The target is a YbaB/EbfC DNA-binding family protein from Nocardia.

Target sequence: MDDFAKAVTDFQAKMADLTRIQEERTQLVGVGTASRRRVRVTVNADGIAVDITFAGDIGALGFAEIAAAVTEASRAAVLDVAGKSTALMGATILEQQAPPPMDDLLATIRGLRDQLG

Starting nanobody, numbered sequentially rather than by an antibody scheme: QVQLVESGGGLVQPGGSLRLSCAASGFPFHLTMMNWVRQPPGKGLEWVSDIQGGSGYTTYVDSVEGRFTIIRDNDKKMVYLQMTSLKTEDTAVYYCAKDTGKGADRNFPHEGQGTQVTVSS

A model of the two together, with the target as the first chain:
Amino acid sequence: MDDFAKAVTDFQAKMADLTRIQEERTQLVGVGTASRRRVRVTVNADGIAVDITFAGDIGALGFAEIAAAVTEASRAAVLDVAGKSTALMGATILEQQAPPPMDDLLATIRGLRDQLG
Amino acid sequence: QVQLVESGGGLVQPGGSLRLSCAASGFPFHLTMMNWVRQPPGKGLEWVSDIQGGSGYTTYVDSVEGRFTIIRDNDKKMVYLQMTSLKTEDTAVYYCAKDTGKGADRNFPHEGQGTQVTVSS
Repeated sequence: MDDFAKAVTDFQAKMADLTRIQEERTQLVGVGTASRRRVRVTVNADGIAVDITFAGDIGALGFAEIAAAVTEASRAAVLDVAGKSTALMGATILEQQAPPPMDDLLATIRGLRDQLG
Repeated sequence: QVQLVESGGGLVQPGGSLRLSCAASGFPFHLTMMNWVRQPPGKGLEWVSDIQGGSGYTTYVDSVEGRFTIIRDNDKKMVYLQMTSLKTEDTAVYYCAKDTGKGADRNFPHEGQGTQVTVSS
């Protein structure tokens, strides 16, 4: 019974961590700039643009230059959020270590089955 | 609270090298784009370089490209500016600045006192 309770508690803690990390991941944004910071793009965790802003001197650029800068800034923003997501998931893997030992899981299952008897 | 502490400045001859450091605290550094800006004598702030938090992607103003390298260390919460082939026009007070989260902001509110770089014969 003490082994069962510990295994359940350990599993619940791991699940809570995964839920927290997923919530943190979905709130990440990526930011990219281009043309000496005259264009700034923000994307959400899925890479969808949620904001595009221009510096006051954007009028010195032609439309083709502005389009290229938005494209460049958008790519940088997507790479930014991807990098942040990867780092967040990597830290989670290290914190959680290896998956729970199978012997502990099997002991937990046997304990639960005995209680139902 | 946000704290940015610049160091590593000094007097150097033209053609010389210098490495600036910025110690950061009080914000999620690994998620934050960081910048170097500078203020030459009697002039306003000029943007020099930035580095992305997530990707490490870097950009530079044309006049320093190929000579300066911006570097970050997320574990130590440090930003560096490695400067080589220094010129007299690089003389300035250098500040690190975090991205404000607002627009294409060209007014960089700096938090630190900066570090003086003087390039002179």

Every structure and effect on binding here is a computed, presumably reasonable guess, not a measurement.

## Variant 1

What do G53A, Y57R and A104W do to the starting binder?

Prediction: Together they are expected to enhance affinity, and this becomes the working design. Y57 only grazes target E72, whereas R57 forms a salt bridge with it, hydrogen-bonds to the target's T33 backbone and rests on A76. W104 trades alanine's contacts with target T53, F54 and A55 for packing against T33, R37 and R40, while binder A53 makes little contact. The gains apparently outweigh losses elsewhere, including binder D50's hydrogen bond to target T33, but no substitution can be credited alone.

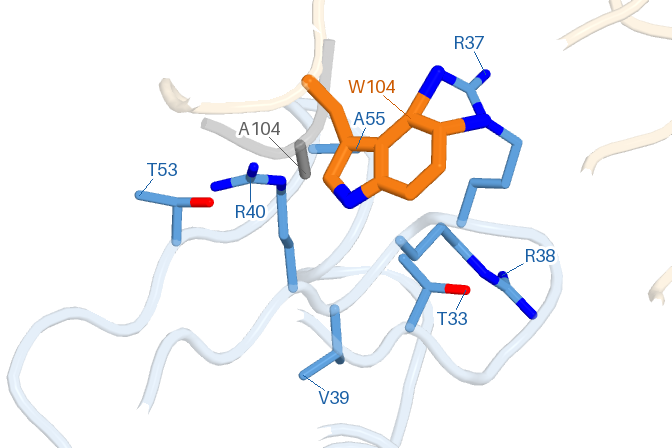
A104W, with the old side chain gray, the new one orange and target residues, including T33, R37 and R40, blue. In every panel, a dashed line is a polar contact in that particular model; the discussion ignores those that don't recur across predictions.

## Variant 2

How does the working design respond to S55E and W104S?

Prediction: It is predicted to bind worse. E55 lies against target L79 just as serine does, but S104 exchanges tryptophan's packing on target T33, R37 and R40 for contact with A55. Losing the broad ring is the likelier cause.

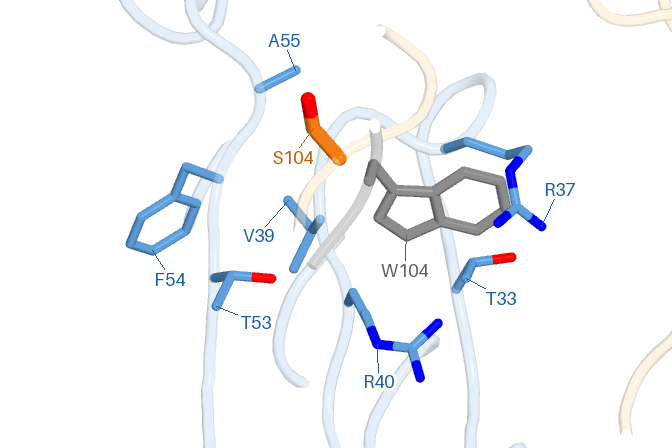
W104S among target residues including T33, R37, R40 and A55.

## Variant 3

What happens with G54Y and D99Q?

Prediction: The pair is predicted to be very harmful, and no reliable binding pose emerges. In the working design, the G54 backbone hydrogen-bonds to target D80, and binder D99 forms a salt bridge with target R40. Tyrosine may crowd the first contact, while glutamine lacks the charge for the second.

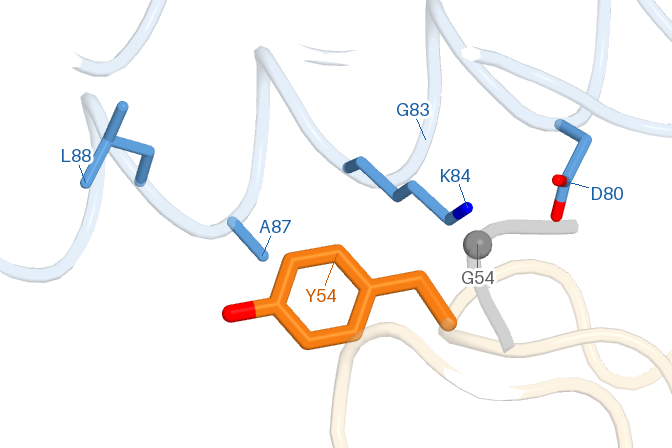
G54Y, overlaid on the earlier design's pose, near target D80, G83 and K84.

## Variant 4

What is the effect of S55R with W104D?

Prediction: These substitutions are expected to reduce affinity. R55 keeps the contact with target L79, but binder D104 only brushes target A55. An acid might seem suited to target R37 and R40, yet it forms no salt bridge with either, suggesting that this position needs packing surface more than charge.

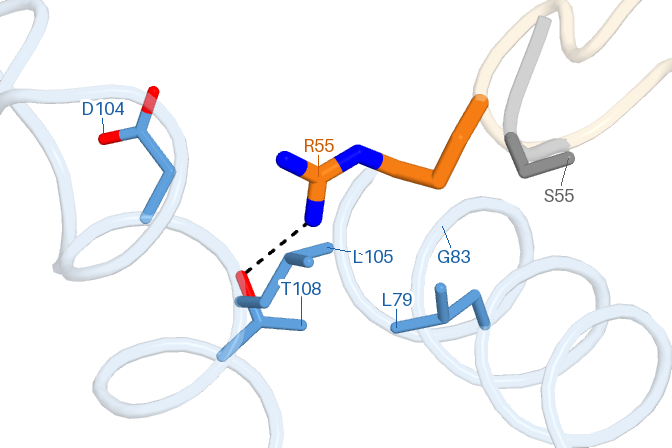
S55R near target L79 and G83, with the old binder overlaid on the new pose.

## Variant 5

How do M33W and W104N fare?

Prediction: They are predicted to be strongly deleterious, leaving the binder's placement uncertain. Asparagine probably cannot cover target T33, R37 and R40 as W104 does. Binder M33 lightly touches target V31 and T33, where a rigid tryptophan may not fit.

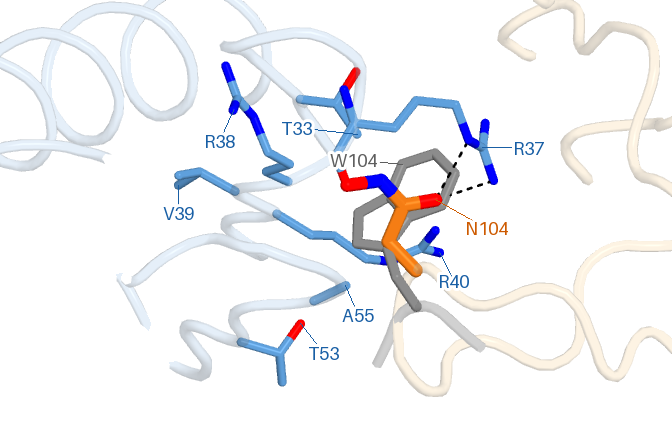
W104N beside target residues including T33, R37 and R40.

## Variant 6

What follows from D50S, G54T and S55A?

Prediction: The variant is predicted to bind far worse, with no dependable pose to inspect. Beforehand, binder D50 only skims target T33 and R37, and binder S55 leans on target L79. Branched threonine may distort the backbone through which G54 bonds to target D80, though the other changes could also contribute.

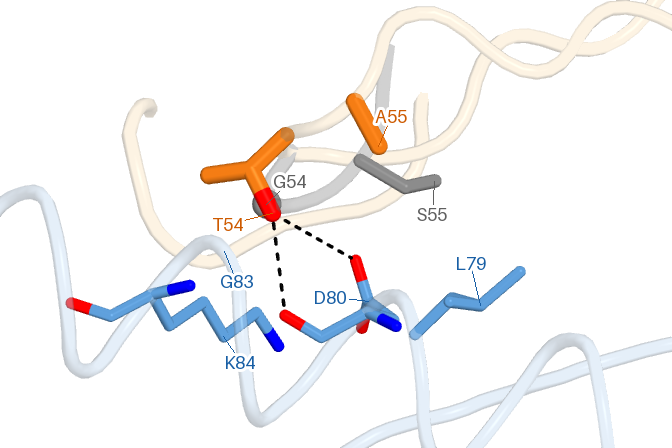
G54T and S55A with target L79, D80, G83 and K84.

## Variant 7

What if the binder takes Q52I, D99Q and F108D?

Prediction: This set is expected to reduce affinity sharply, and the complex cannot be placed with confidence. Isoleucine's side chain cannot reproduce Q52's hydrogen bond to the target V31 backbone, and Q99 removes the charge that pairs with target R40. F108 has only a faint contact with target R37 to lose.

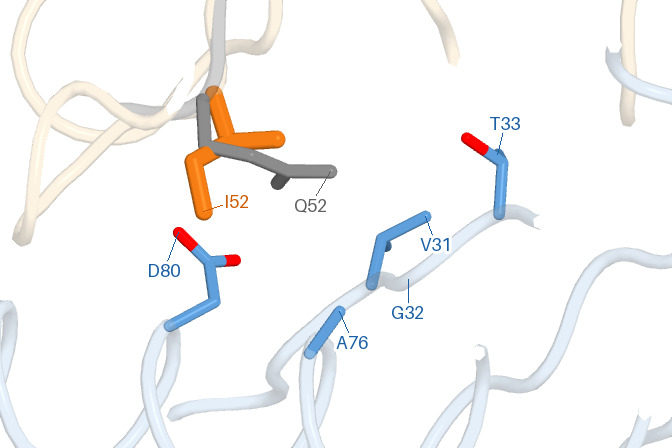
Q52I, superimposed on the earlier design's pose, near target V31, T33 and D80.

## Variant 8

How do L31E and S55K affect binding?

Prediction: They are predicted to be highly harmful, and no convincing pose remains. Binder L31 normally lies against target K84 and hydrogen-bonds to it through the backbone. Glutamate could in principle pair with that lysine, but leucine's nonpolar packing may matter more. K55, replacing the serine beside target L79, could equally be responsible.

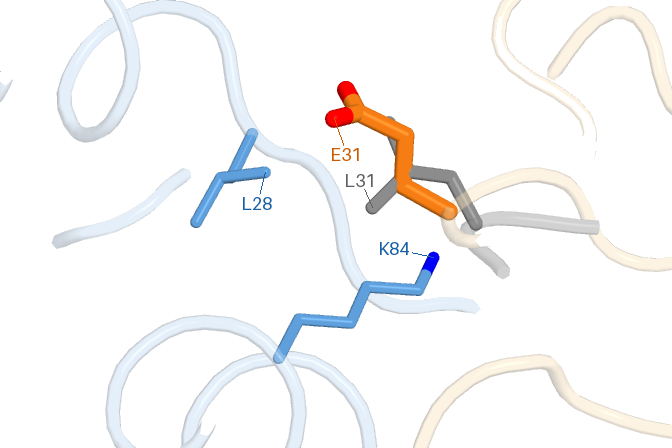
L31E with target L28 and K84.

## Variant 9

What comes of combining L31F, G54H and R57Q?

Prediction: Much worse binding is predicted, without a trustworthy pose. Rings at binder positions 31 and 54 may disturb the backbone hydrogen bonds to target K84 and D80. Neutral glutamine also cannot keep R57's salt bridge to target E72.

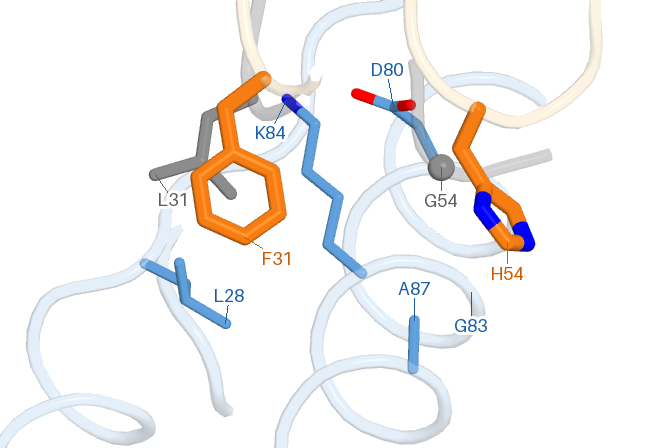
G54H and L31F near target L28, D80, G83 and K84.

## Variant 10

What do G101D and R106T change?

Prediction: The pair is predicted to be neutral, and the working design stays as it is. Binder position 101 only grazes target R40, whether as glycine or aspartate. Neither arginine nor threonine at 106 makes a lasting contact, so little seems to be at stake.

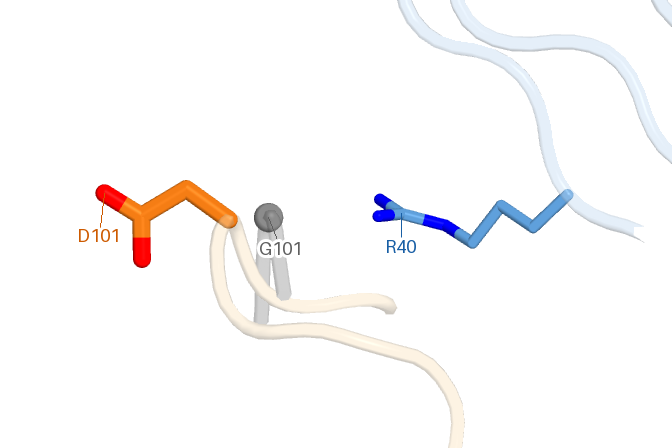
G101D beside target R40.

## Variant 11

How does the binder fare with N35E and N107D?

Prediction: These substitutions are predicted to be beneficial, and both enter the working design. N35 has no stable contact at this stage, while E35 lies against target R37 and forms a salt bridge with it. Binder M33 also regains its packing on target V31, and binder D50 its hydrogen bond to target T33. Position 107 makes no steady contact either way, so the new charge pair is the likelier explanation, although it is not tested alone.

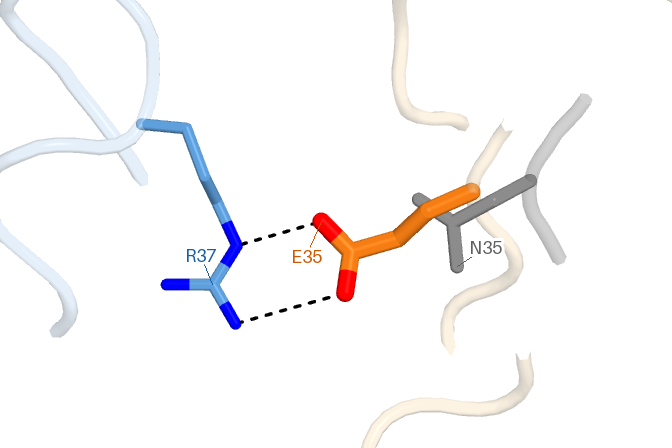
N35E beside target R37.

## Variant 12

What is the result of G54L and D105T?

Prediction: They are expected to reduce affinity greatly, and the pose becomes unreliable. Both replaced residues make hydrogen bonds in the working design, G54 to target D80 and D105 to the backbone of target G56. Leucine's bulk and the loss of the carboxylate could each break one.

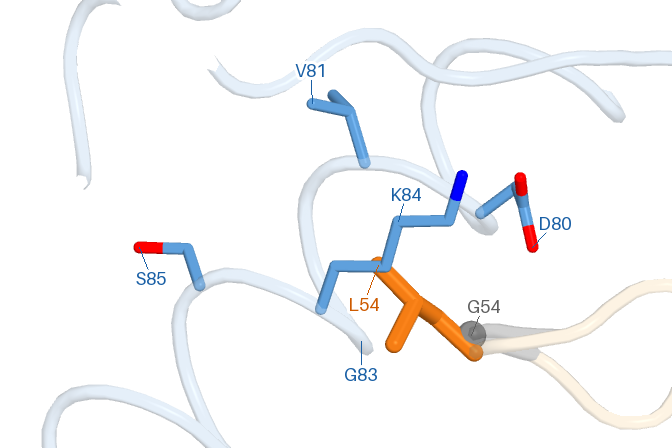
G54L, placed on the earlier design's pose, near target D80, G83 and K84.

## Variant 13

What happens when G54Q accompanies S55R?

Prediction: This variant is predicted to bind much worse. Q54 packs against target G83 and K84, while R55 touches G83 and hydrogen-bonds to the target's L79 backbone. However, both positions lose their backbone hydrogen bonds to target D80, and binder D99 loses a salt bridge to target R37. The new contacts, even with gains at binder Q52 and F108, apparently cannot compensate.

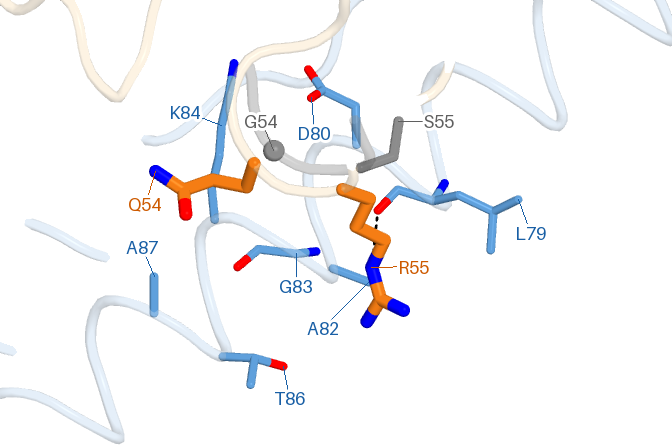
S55R and G54Q near target L79, D80, G83 and K84.

## Variant 14

How do Q52R and G54Y compare with the working design?

Prediction: They are predicted to be severely deleterious, yielding no credible pose. Binder Q52 now sits loosely by target V31, G32, T33 and D80. Arginine might pair with D80 or prove too long for the space, while tyrosine again threatens glycine's backbone bond to that aspartate.

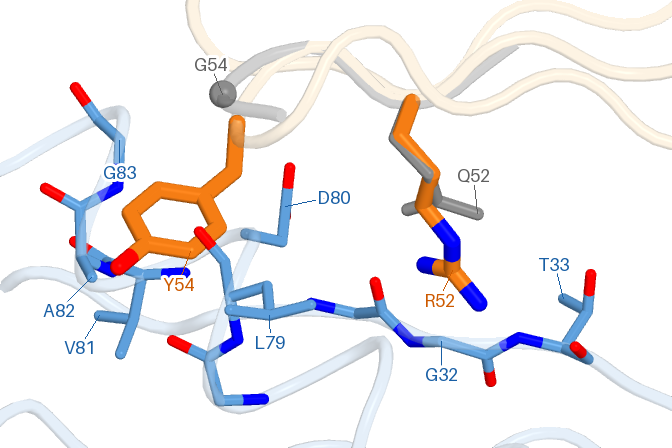
G54Y and Q52R, overlaid on the earlier design's pose, near target V31, T33 and D80.

## Variant 15

What do Q52N and T100P do?

Prediction: They are predicted to be helpful, and both are carried forward. The shorter N52 turns glutamine's glancing contacts into a hydrogen bond to the target V31 backbone and packing on D80. P100, like threonine, has no steady contact, but may stiffen the loop bearing W104, which gains a backbone hydrogen bond to target R37 and packing on R38 and V39. In exchange, target R37 loses its packing with binder E35 and its salt bridge with binder D99. Either substitution could drive the improvement.

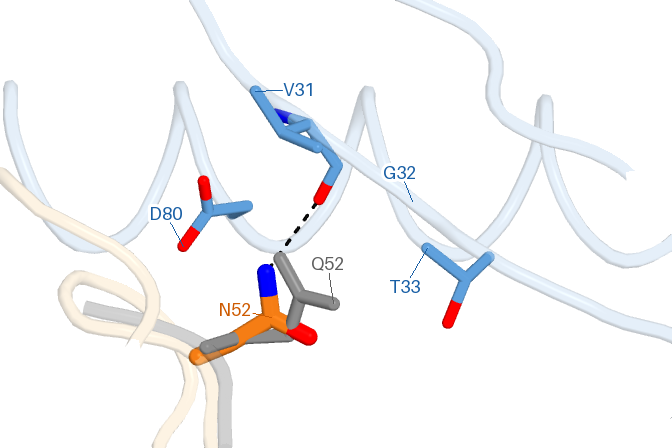
Q52N with target V31, G32, T33 and D80.

## Variant 16

What is the effect of E35R and D99L?

Prediction: A large reduction in affinity is expected, with no well-defined pose. Binder E35 and D99 form salt bridges with target R37 and R40, respectively. Reversing one charge and removing the other probably introduces repulsion and deprives both arginines of partners.

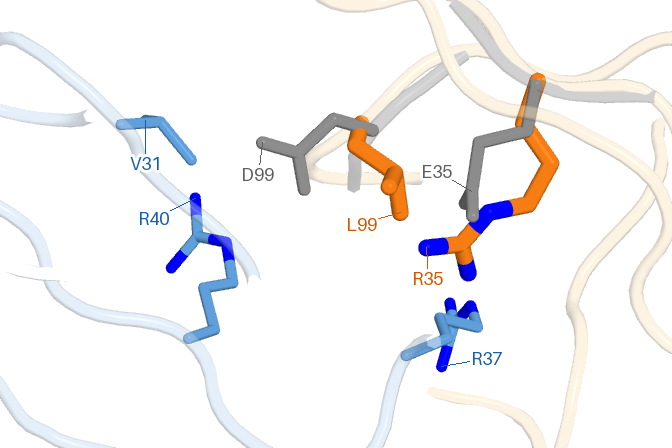
E35R and D99L, set on the earlier design's pose, with target V31, R37 and R40.

## Variant 17

How does the working design take D50G and D99E?

Prediction: It is predicted to bind far worse. E99 preserves the salt bridge to target R40, but G50 gives up the hydrogen bond to target T33. Binder M33 and D105 lose their packing on target V31 and T53, respectively, although binder E35 gains packing on target R37. These modest shifts only partly explain so large a drop.

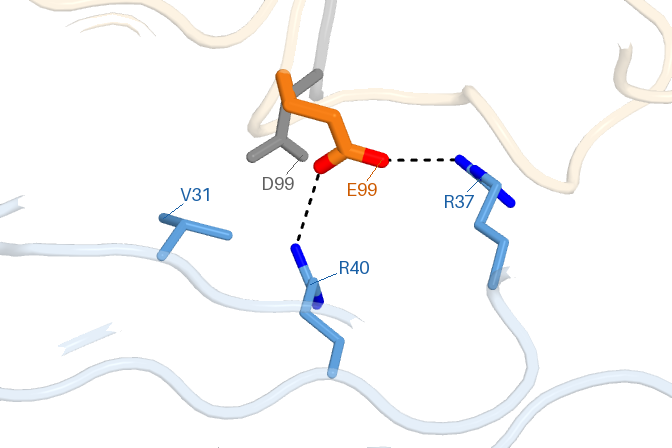
D99E with target V31, R37 and R40.

## Variant 18

What if E35N, W104A and D107N restore the starting residues at those positions?

Prediction: The reversal is predicted to be very harmful. A104 scarcely reaches the target, whereas tryptophan covers target T33, R37 through R40, T53 and A55. N35 holds target R37 by a hydrogen bond instead of a salt bridge, and position 107 still has no steady contact. Binder D50 gains a salt bridge to R37, but binder S55 loses its backbone bond to target D80, and binder D105 its packing on target T53.

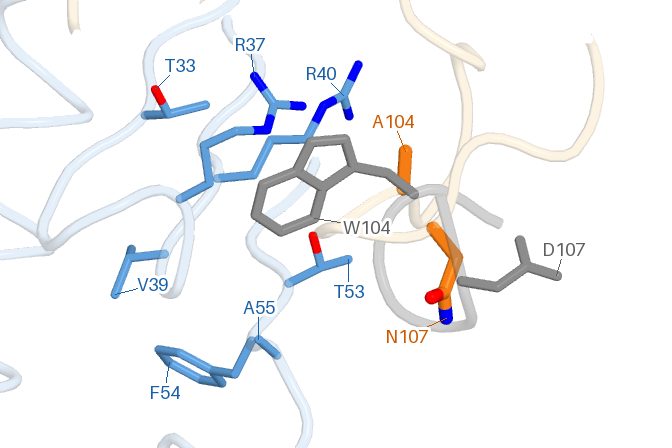
W104A and D107N, with target residues including T33, R37, R40 and T53.

## The resulting design

Variant 15 is the best overall and is predicted to bind far better than the start, with a confidently modelled interface. It carries N35E, Q52N, G53A, Y57R, T100P, A104W and N107D.

Final sequence: QVQLVESGGGLVQPGGSLRLSCAASGFPFHLTMMEWVRQPPGKGLEWVSDINAGSGRTTYVDSVEGRFTIIRDNDKKMVYLQMTSLKTEDTAVYYCAKDPGKGWDRDFPHEGQGTQVTVSS

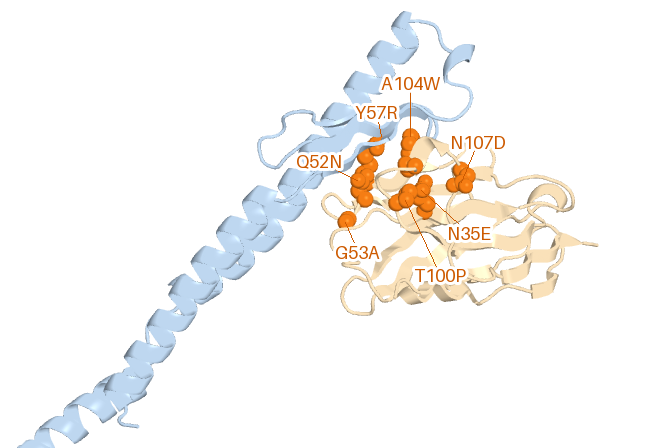
The whole final complex, with the target pale blue, the binder pale orange and side chains that differ from the start as orange spheres.

## What does this target want from a binder?

The predictions favor acids facing the target's arginines: binder E35 pairs with R37, D99 with R40, and D62 and E65 with R36. They also favor aromatic packing over this patch, from binder W104 alongside W47 and F108. Along the target's V31 to T33 strand, they favor hydrogen-bonding side chains at binder D50, N52 and R57, with M33 packing nearby. R57 also supplies a positive partner for target E72.

Against the target helix, the preference appears to be a close backbone approach. Small binder residues G54 and S55 bond to target D80, and nonpolar L31 rests on target K84.

The predictions argue against enlarging binder G54 or shrinking W104, against charged residues at 55, and against replacing the acids at 35, 50 and 99. Each of those changes comes with other substitutions, so the repeated patterns at 54, 99 and 104 are firmer guides than any single variant.